# Replacements in a Minibinder Against a Cyanobacterial ATPase

The target was an ATPase from Cyanobacteriota.

Target sequence: MARAQRTSRVLDKGQVQLLKFRSVDPKMDFGNDRSITTLAKQIEQLNTQLIDYNNTLAQVDAKKLRLDEMEKTMNDLMDQLMNGVCGKYGNDSREFEMAGGIRKSDRVRKSAQARSKTLTSVR

Starting binder sequence: SAVELRGLISSAKGEYARLERVKRLALDLMAETEREKAGTGSPAAIAHAEDILKALSEEVSQLEAKLRTTQALIDRLERELAAQ

This is the structural model for those sequences.
Amino acid sequence: MARAQRTSRVLDKGQVQLLKFRSVDPKMDFGNDRSITTLAKQIEQLNTQLIDYNNTLAQVDAKKLRLDEMEKTMNDLMDQLMNGVCGKYGNDSREFEMAGGIRKSDRVRKSAQARSKTLTSVR
Amino acid sequence: SAVELRGLISSAKGEYARLERVKRLALDLMAETEREKAGTGSPAAIAHAEDILKALSEEVSQLEAKLRTTQALIDRLERELAAQ
């Protein structure tokens, strides 16, 4: 899903205002850099920075997607390794538990405790 | 990457749309200035209007060049995306 681009109301206003000032006096200049030449330059600079900002956002989005893909690949590998431990040592082994698995005997006991806890929770 | 290319295409299309809006405004101001010029008999007012028209026409020409460059960029990026 695409990220919304940053826009600038100041850039939009500046462009409109530049053309209006040219319509009054194409060489408008009140001295001390108070001129439409200076405004035109600032418009170009702001627009360049805005384009660069939005292009950087596109790069950020691509990097996020790459990270998400790598995380999925790593989770798949961890699942594969856990399945391998289970297959090699058994689903009730100490090795399976050491790897972070829940042993089958513990699952059976946990289910029995859950049923028992449900029956006694009325109290 | 396709995600980056789509972002760059979106940015370039945004710039294209901006340039079109600015060009349209410049053309509207030129049309207004032409009407004002046609409505006056003053040689000084006519000369001033012609100065304005020259400046706006130059701006439109620059905008058209930028539109061509931006379109070329969009076309290139879309070809790159299609090759993904």

All structures and binding outcomes described here were computed, and none was measured.

## Round 1: E4D

The replacement E4D lowered computed binding relative to the starting design, which remained the parent. In the binder's first helix, E4 had packed against target Q59. The variant could not be placed reliably, so its contacts were unknown. Aspartate offers less nonpolar surface than glutamate and holds its charge nearer the backbone, which may suit this packing site poorly.

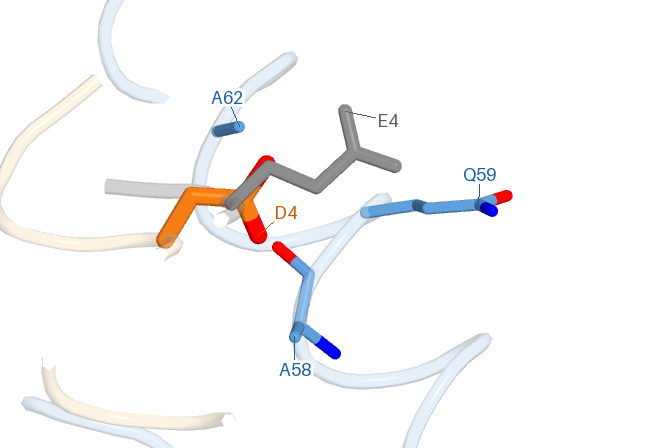
E4D beside target A58, Q59 and A62, with the old side chain gray, the new one orange and target residues blue. Only one of the repeated predictions is pictured each time, with dashes for its possible hydrogen bonds; the discussion ignores those that don't recur across predictions.

## Round 2: I52D

I52D came out behind in the prediction and was dropped. In the binder's second helix, I52 had rested against target S23 and the loop residue P26. No dependable model of the new complex emerged, but a charged carboxylate is probably a poor substitute for hydrocarbon against a proline ring.

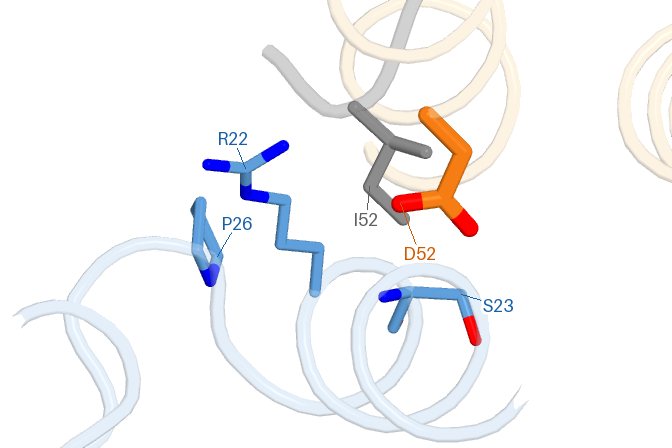
I52D with target R22, S23 and P26.

## Round 3: H48K/D51A/E59D

With H48K/D51A/E59D, all in the second helix, computed binding stayed about level, and the parent was retained. Binder K48 kept the histidine's hydrogen bond to the backbone of target V24, while position 51 only grazed target P26 with either side chain.

Binder D59 preserved the packing and salt bridge with target R22 but lost the glutamate's contact with target L19. Binder R18 also stopped packing against target N47. The surviving polar interactions may explain why the set was tolerated.

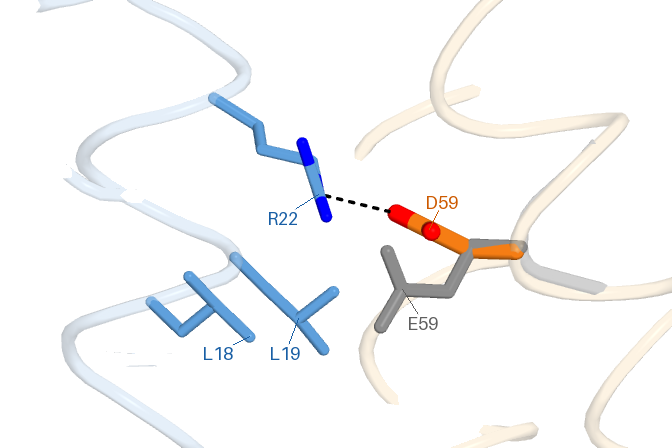
E59D with target L18, L19 and R22.

## Round 4: S1D

S1D made no appreciable difference to the prediction and was not kept. In the loop at the binder's N terminus, serine had just brushed target A62, whereas aspartate formed a salt bridge with target R66. An ion pair at a flexible chain end may gain little over leaving both charges in water.

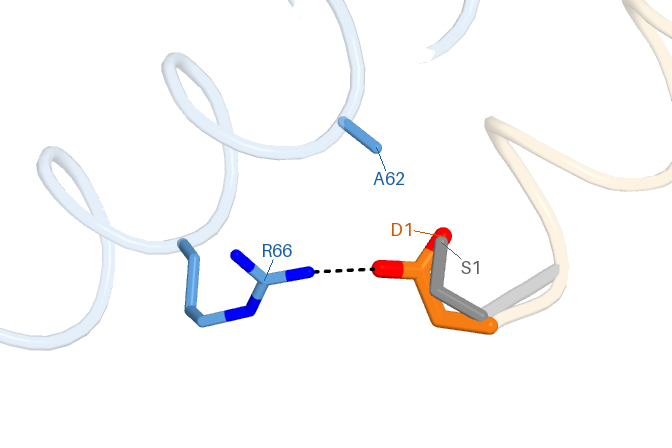
S1D with target A62 and R66.

## Round 5: V3L

Computed binding went down with V3L, so valine stayed. Near the start of the first helix, binder V3 had packed against target D61, A62 and L65. The variant's position on the target was uncertain. Leucine is also hydrophobic but extends farther, which suggests that this patch prefers a compact side chain.

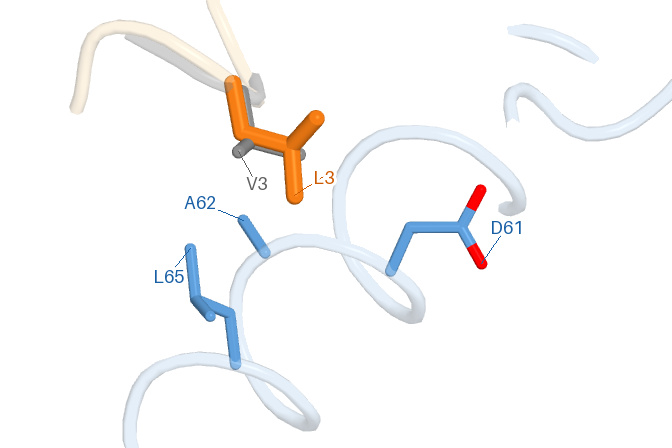
V3L with target D61, A62 and L65.

## Round 6: I52E

I52E came out far behind the parent in the prediction and was discarded. The model gave no trustworthy arrangement to compare with isoleucine's packing on target S23 and P26. Both acidic side chains had now lost ground here despite their different lengths, pointing to the cost of placing charge in a nonpolar contact.

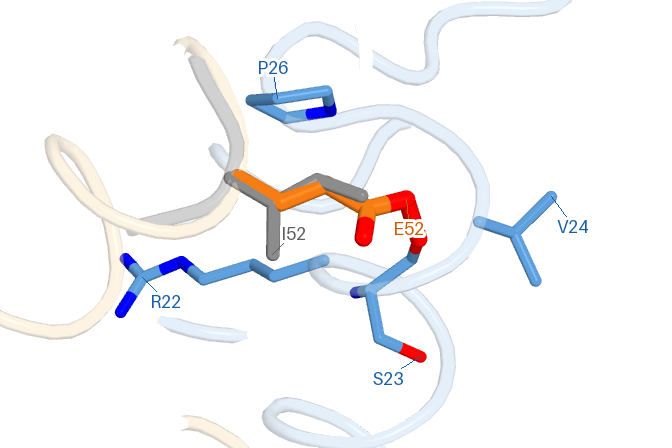
I52E with target R22, S23, V24 and P26.

## Round 7: A26I

A26I sent computed binding down, and the parent stood. The methyl group of binder A26, in the first helix, had lain against target L19. The variant had no well-defined docking, but a plausible reading is that the helices approach too closely here to admit a larger, branched side chain.

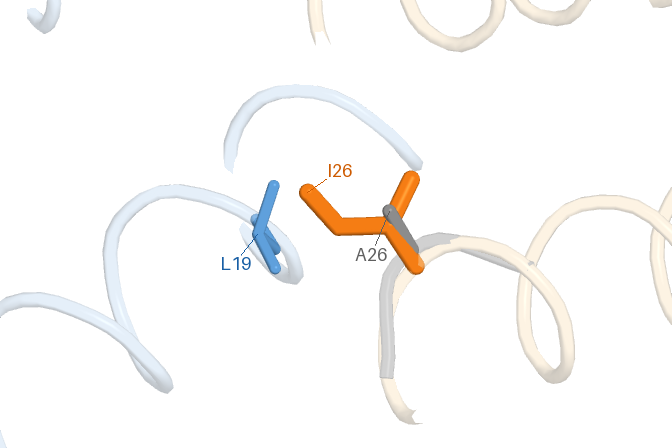
A26I near target L19, with the variant laid onto the parent's pose.

## Round 8: L8F/R18Y/L25E

The combination L8F/R18Y/L25E fell behind in the prediction and was set aside. Along the parent's first helix, L8 had packed on target N55, and L25 on target V16 and L19. Binder R18 had lain against target Q15 and N47, hydrogen bonding to the latter.

The new contacts could not be established. Glutamate beside two hydrophobic target residues was a reasonable suspect, but either new aromatic ring could also have been responsible.

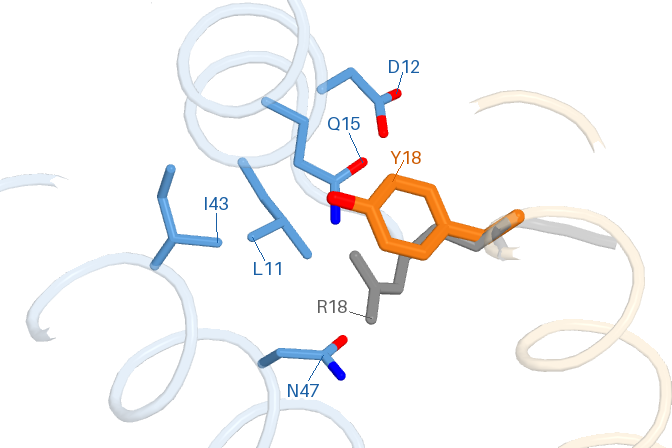
R18Y near target L11, D12, Q15, I43 and N47, with the variant laid onto the parent's pose.

## Round 9: S11H/L25I/E59Q

Computed binding dropped with S11H/L25I/E59Q, and none of the three was kept. In the parent, S11 had hydrogen bonded to target N55, L25 had covered target V16 and L19, and E59 had packed on target L19 and R22. Neutral glutamine cannot reproduce the salt bridge from binder E59 to that arginine. With simultaneous replacements and no reliable complex, however, the cause remained open.

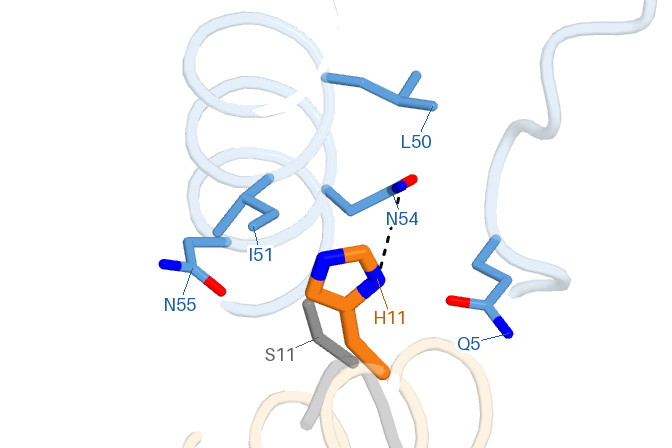
S11H with target Q5, L50, I51, N54 and N55.

## Round 10: L19Y

L19Y raised computed binding, and this variant became the parent. The binder's own L19, in its first helix, had made no consistent contact with the target. Tyrosine reached target N47 and formed a hydrogen bond, which probably contributed to the gain, since its hydroxyl is a natural partner for an asparagine amide.

Nearby contacts shifted too. Binder E4 and L8 gained packing on target A58, and binder R18 on target L11. In exchange, R18 stopped packing on target N47, and the hydrogen bonds from binder S11 to target N55 and from binder E15 to target N47 disappeared.

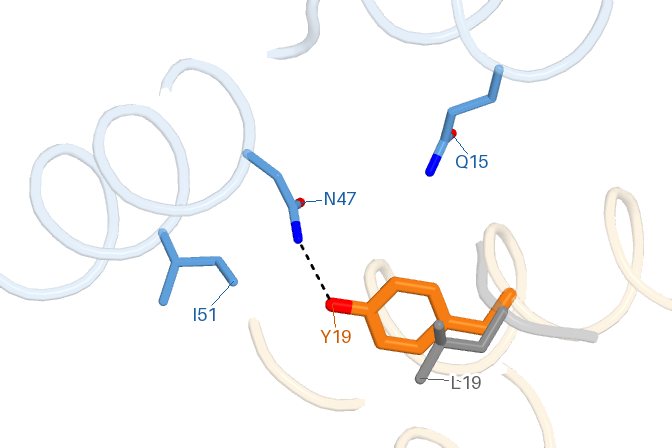
L19Y with target Q15, N47 and I51.

## Round 11: G14Q

G14Q finished roughly even with the parent in the prediction and was not adopted. The first-helix glycine had lacked a steady partner, and glutamine only skimmed target Q5, R6, T7 and N54. Such glancing contact apparently added little.

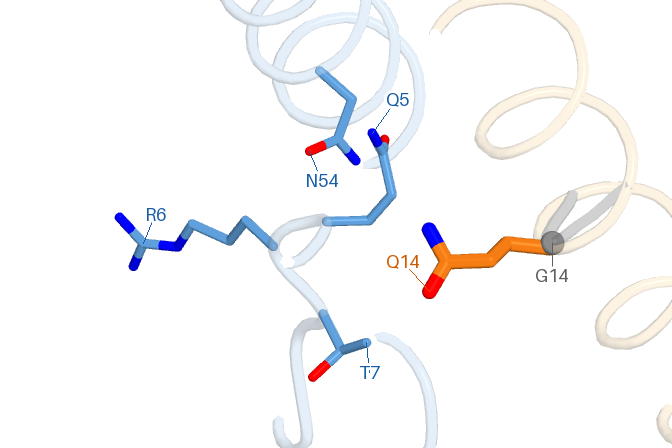
G14Q with target Q5, R6, T7 and N54.

## Round 12: L8S

With L8S, computed binding went down, so leucine was retained. Binder L8 had packed against target N55 and A58, whereas serine scarcely reached N55. Elsewhere, binder E4 traded packing on target A58 for A62, and binder R18 gained a hydrogen bond to target Q15. These adjustments seemingly did not make up for the lost nonpolar surface.

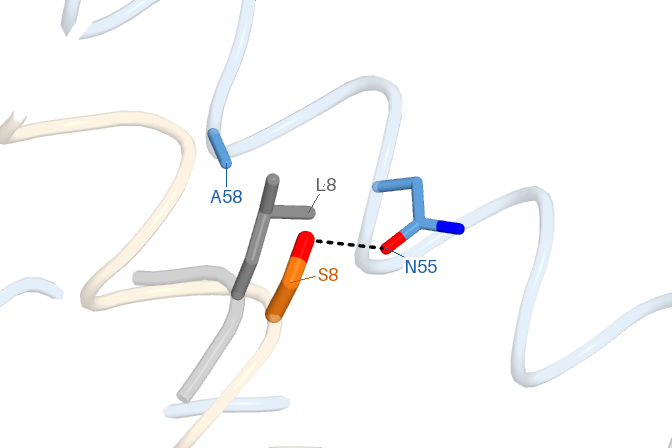
L8S with target N55 and A58.

## Round 13: E59Y

E59Y brought computed binding down sharply and was rejected. Binder E59 had packed on target L19 and R22 while pairing with the arginine's charge. The tyrosine variant had no dependable placement. Aspartate had been tolerated in round 3 and glutamine had belonged to a losing set in round 9, so the negative charge probably mattered, although the ring's bulk may have added to the penalty.

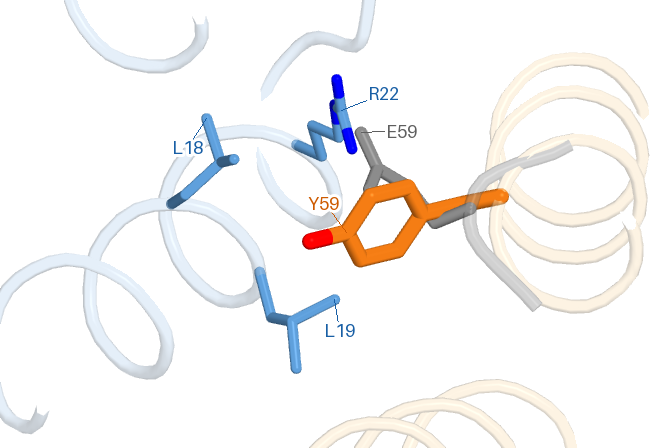
E59Y with target L18, L19 and R22.

## Round 14: Y19M/L29K/I52V

The prediction put Y19M/L29K/I52V far behind, leaving the parent unchanged. Binder Y19 had hydrogen bonded to target N47, binder L29 had packed on target L19, and binder I52 on target S23 and P26.

How the variant sat on the target was unresolved. Methionine removed the hydroxyl, lysine introduced charge at a hydrophobic contact, and valine shortened a packing side chain. Any or all of these could have contributed.

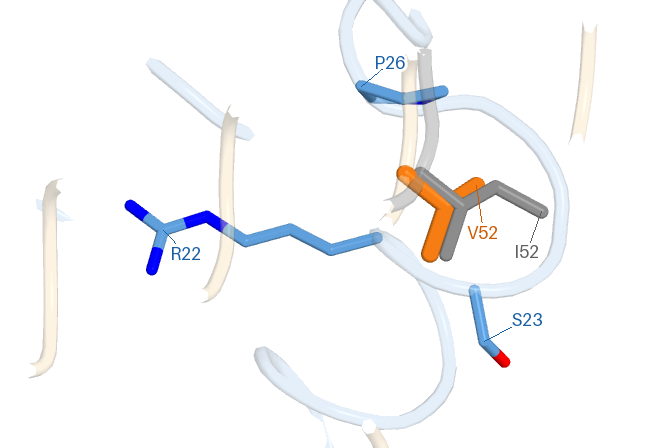
I52V with target R22, S23 and P26.

## Round 15: V3K

V3K came out behind in the prediction and was not carried forward. Valine had contacted target D61, A62 and L65, but lysine packed only on D61, with no salt bridge despite their opposite charges. Binder E4 gained packing on target A62, and binder R18 a hydrogen bond to target Q15. Taken with V3L, the result suggested that longer side chains fit position 3 poorly, whether charged or not.

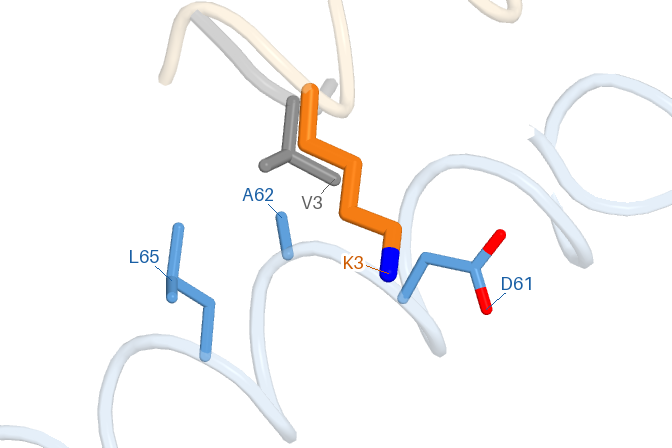
V3K with target D61, A62 and L65.

## Round 16: A55Y

Computed binding fell with A55Y, and alanine stayed. In the second helix, binder A55 had packed on target P26. Tyrosine kept that contact and added target K27, so the contacts alone did not explain the loss. A large ring may be hard to accommodate beside this target loop.

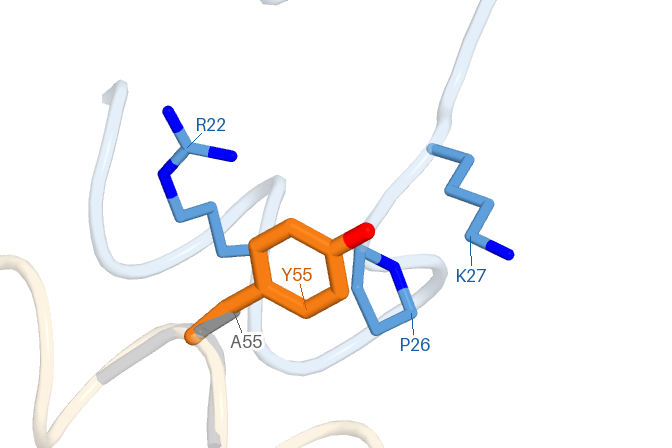
A55Y with target R22, P26 and K27.

## Round 17: S11N

S11N came out ahead in the prediction and joined L19Y in the new parent. Since round 10, binder S11 had made only faint contact with target Q5, N54 and N55. Asparagine packed on target N54, hydrogen bonded to its backbone, and formed a hydrogen bond to target N55. Its amide reaches farther than a serine hydroxyl and has separate donor and acceptor groups, which likely suited this polar patch.

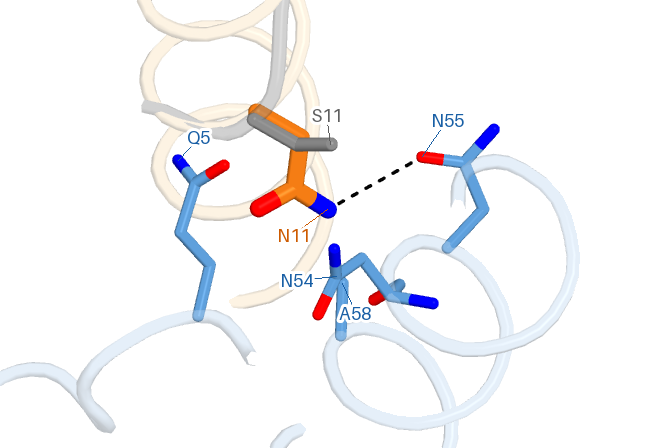
S11N with target Q5, N54, N55 and A58.

## Round 18: E4L/E15N/L25V

With E4L/E15N/L25V, computed binding went up, and all three replacements passed into the parent. Each first-helix position kept its partners: binder L4 packed on target A58 and Q59, binder N15 on target I51, and binder V25 on target V16 and L19.

Binder L56 gained contact with target L19 as binder V22 lost it, and binder L8 stopped packing on target A58. Removing two charges from packing sites may have eased their burial, but no single replacement could be given the credit.

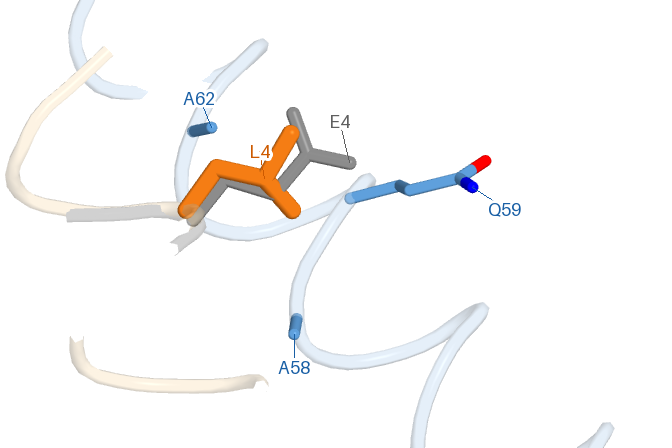
E4L with target A58, Q59 and A62.

## Round 19: S10T

S10T left computed binding essentially unchanged, and serine was kept. Either side chain at this first-helix position only brushed target Q5, so the added methyl group presumably had little to pack against.

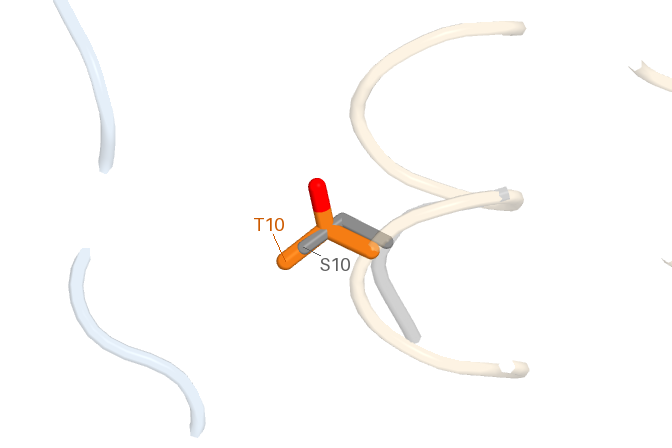
S10T, with no target residue close enough to be drawn.

## The resulting design

The best design was the variant from round 18, which carried E4L/S11N/E15N/L19Y/L25V. It came out far ahead of the starting design in the prediction, and its interface was modelled with confidence.

Final binder sequence: SAVLLRGLISNAKGNYARYERVKRVALDLMAETEREKAGTGSPAAIAHAEDILKALSEEVSQLEAKLRTTQALIDRLERELAAQ

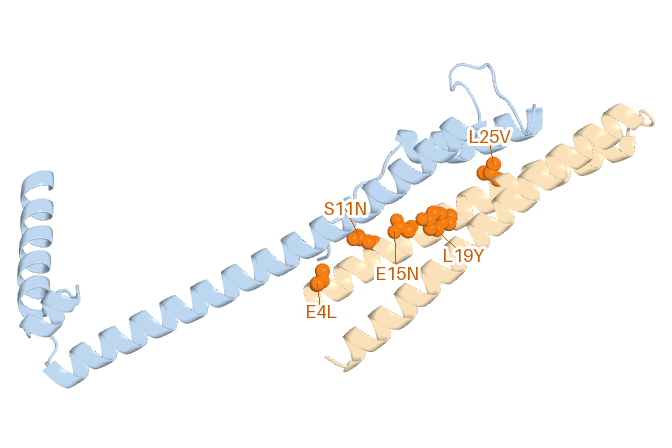
The whole final complex, with the target pale blue, the binder pale orange and side chains that differ from the start as orange spheres.

## What the predictions favor

Against the target helix running from N47 to L65, the predictions favored nonpolar packing followed by hydrogen bonding along the binder's first helix. A compact V3 met target L65, L4 met target A58 and Q59, and L8 met target N55. Binder N11 bonded to target N54 and N55, N15 rested on target I51, Y19 bonded to target N47, and R18 linked target Q15 and N47. The evidence for N11 and Y19 came from single replacements, whereas L4, N15 and V25 were supported only as a group.

Around target L19, the favored binder presented a hydrophobic cluster of V25, A26, L29 and L56. Its second helix placed nonpolar I52 and a small A55 against target P26, a hydrogen bond donor at 48 beside the backbone of target V24, and an acidic residue at 59 against target R22. Binder K66 paired with target E44, although it was never varied.

The predictions argued against longer side chains at binder position 3, serine at 8, added bulk at 26 or 55, acidic residues at 52, and tyrosine in place of the acid at 59. The replacements tried at the peripheral positions 1, 10 and 14 offered no clear predicted benefit.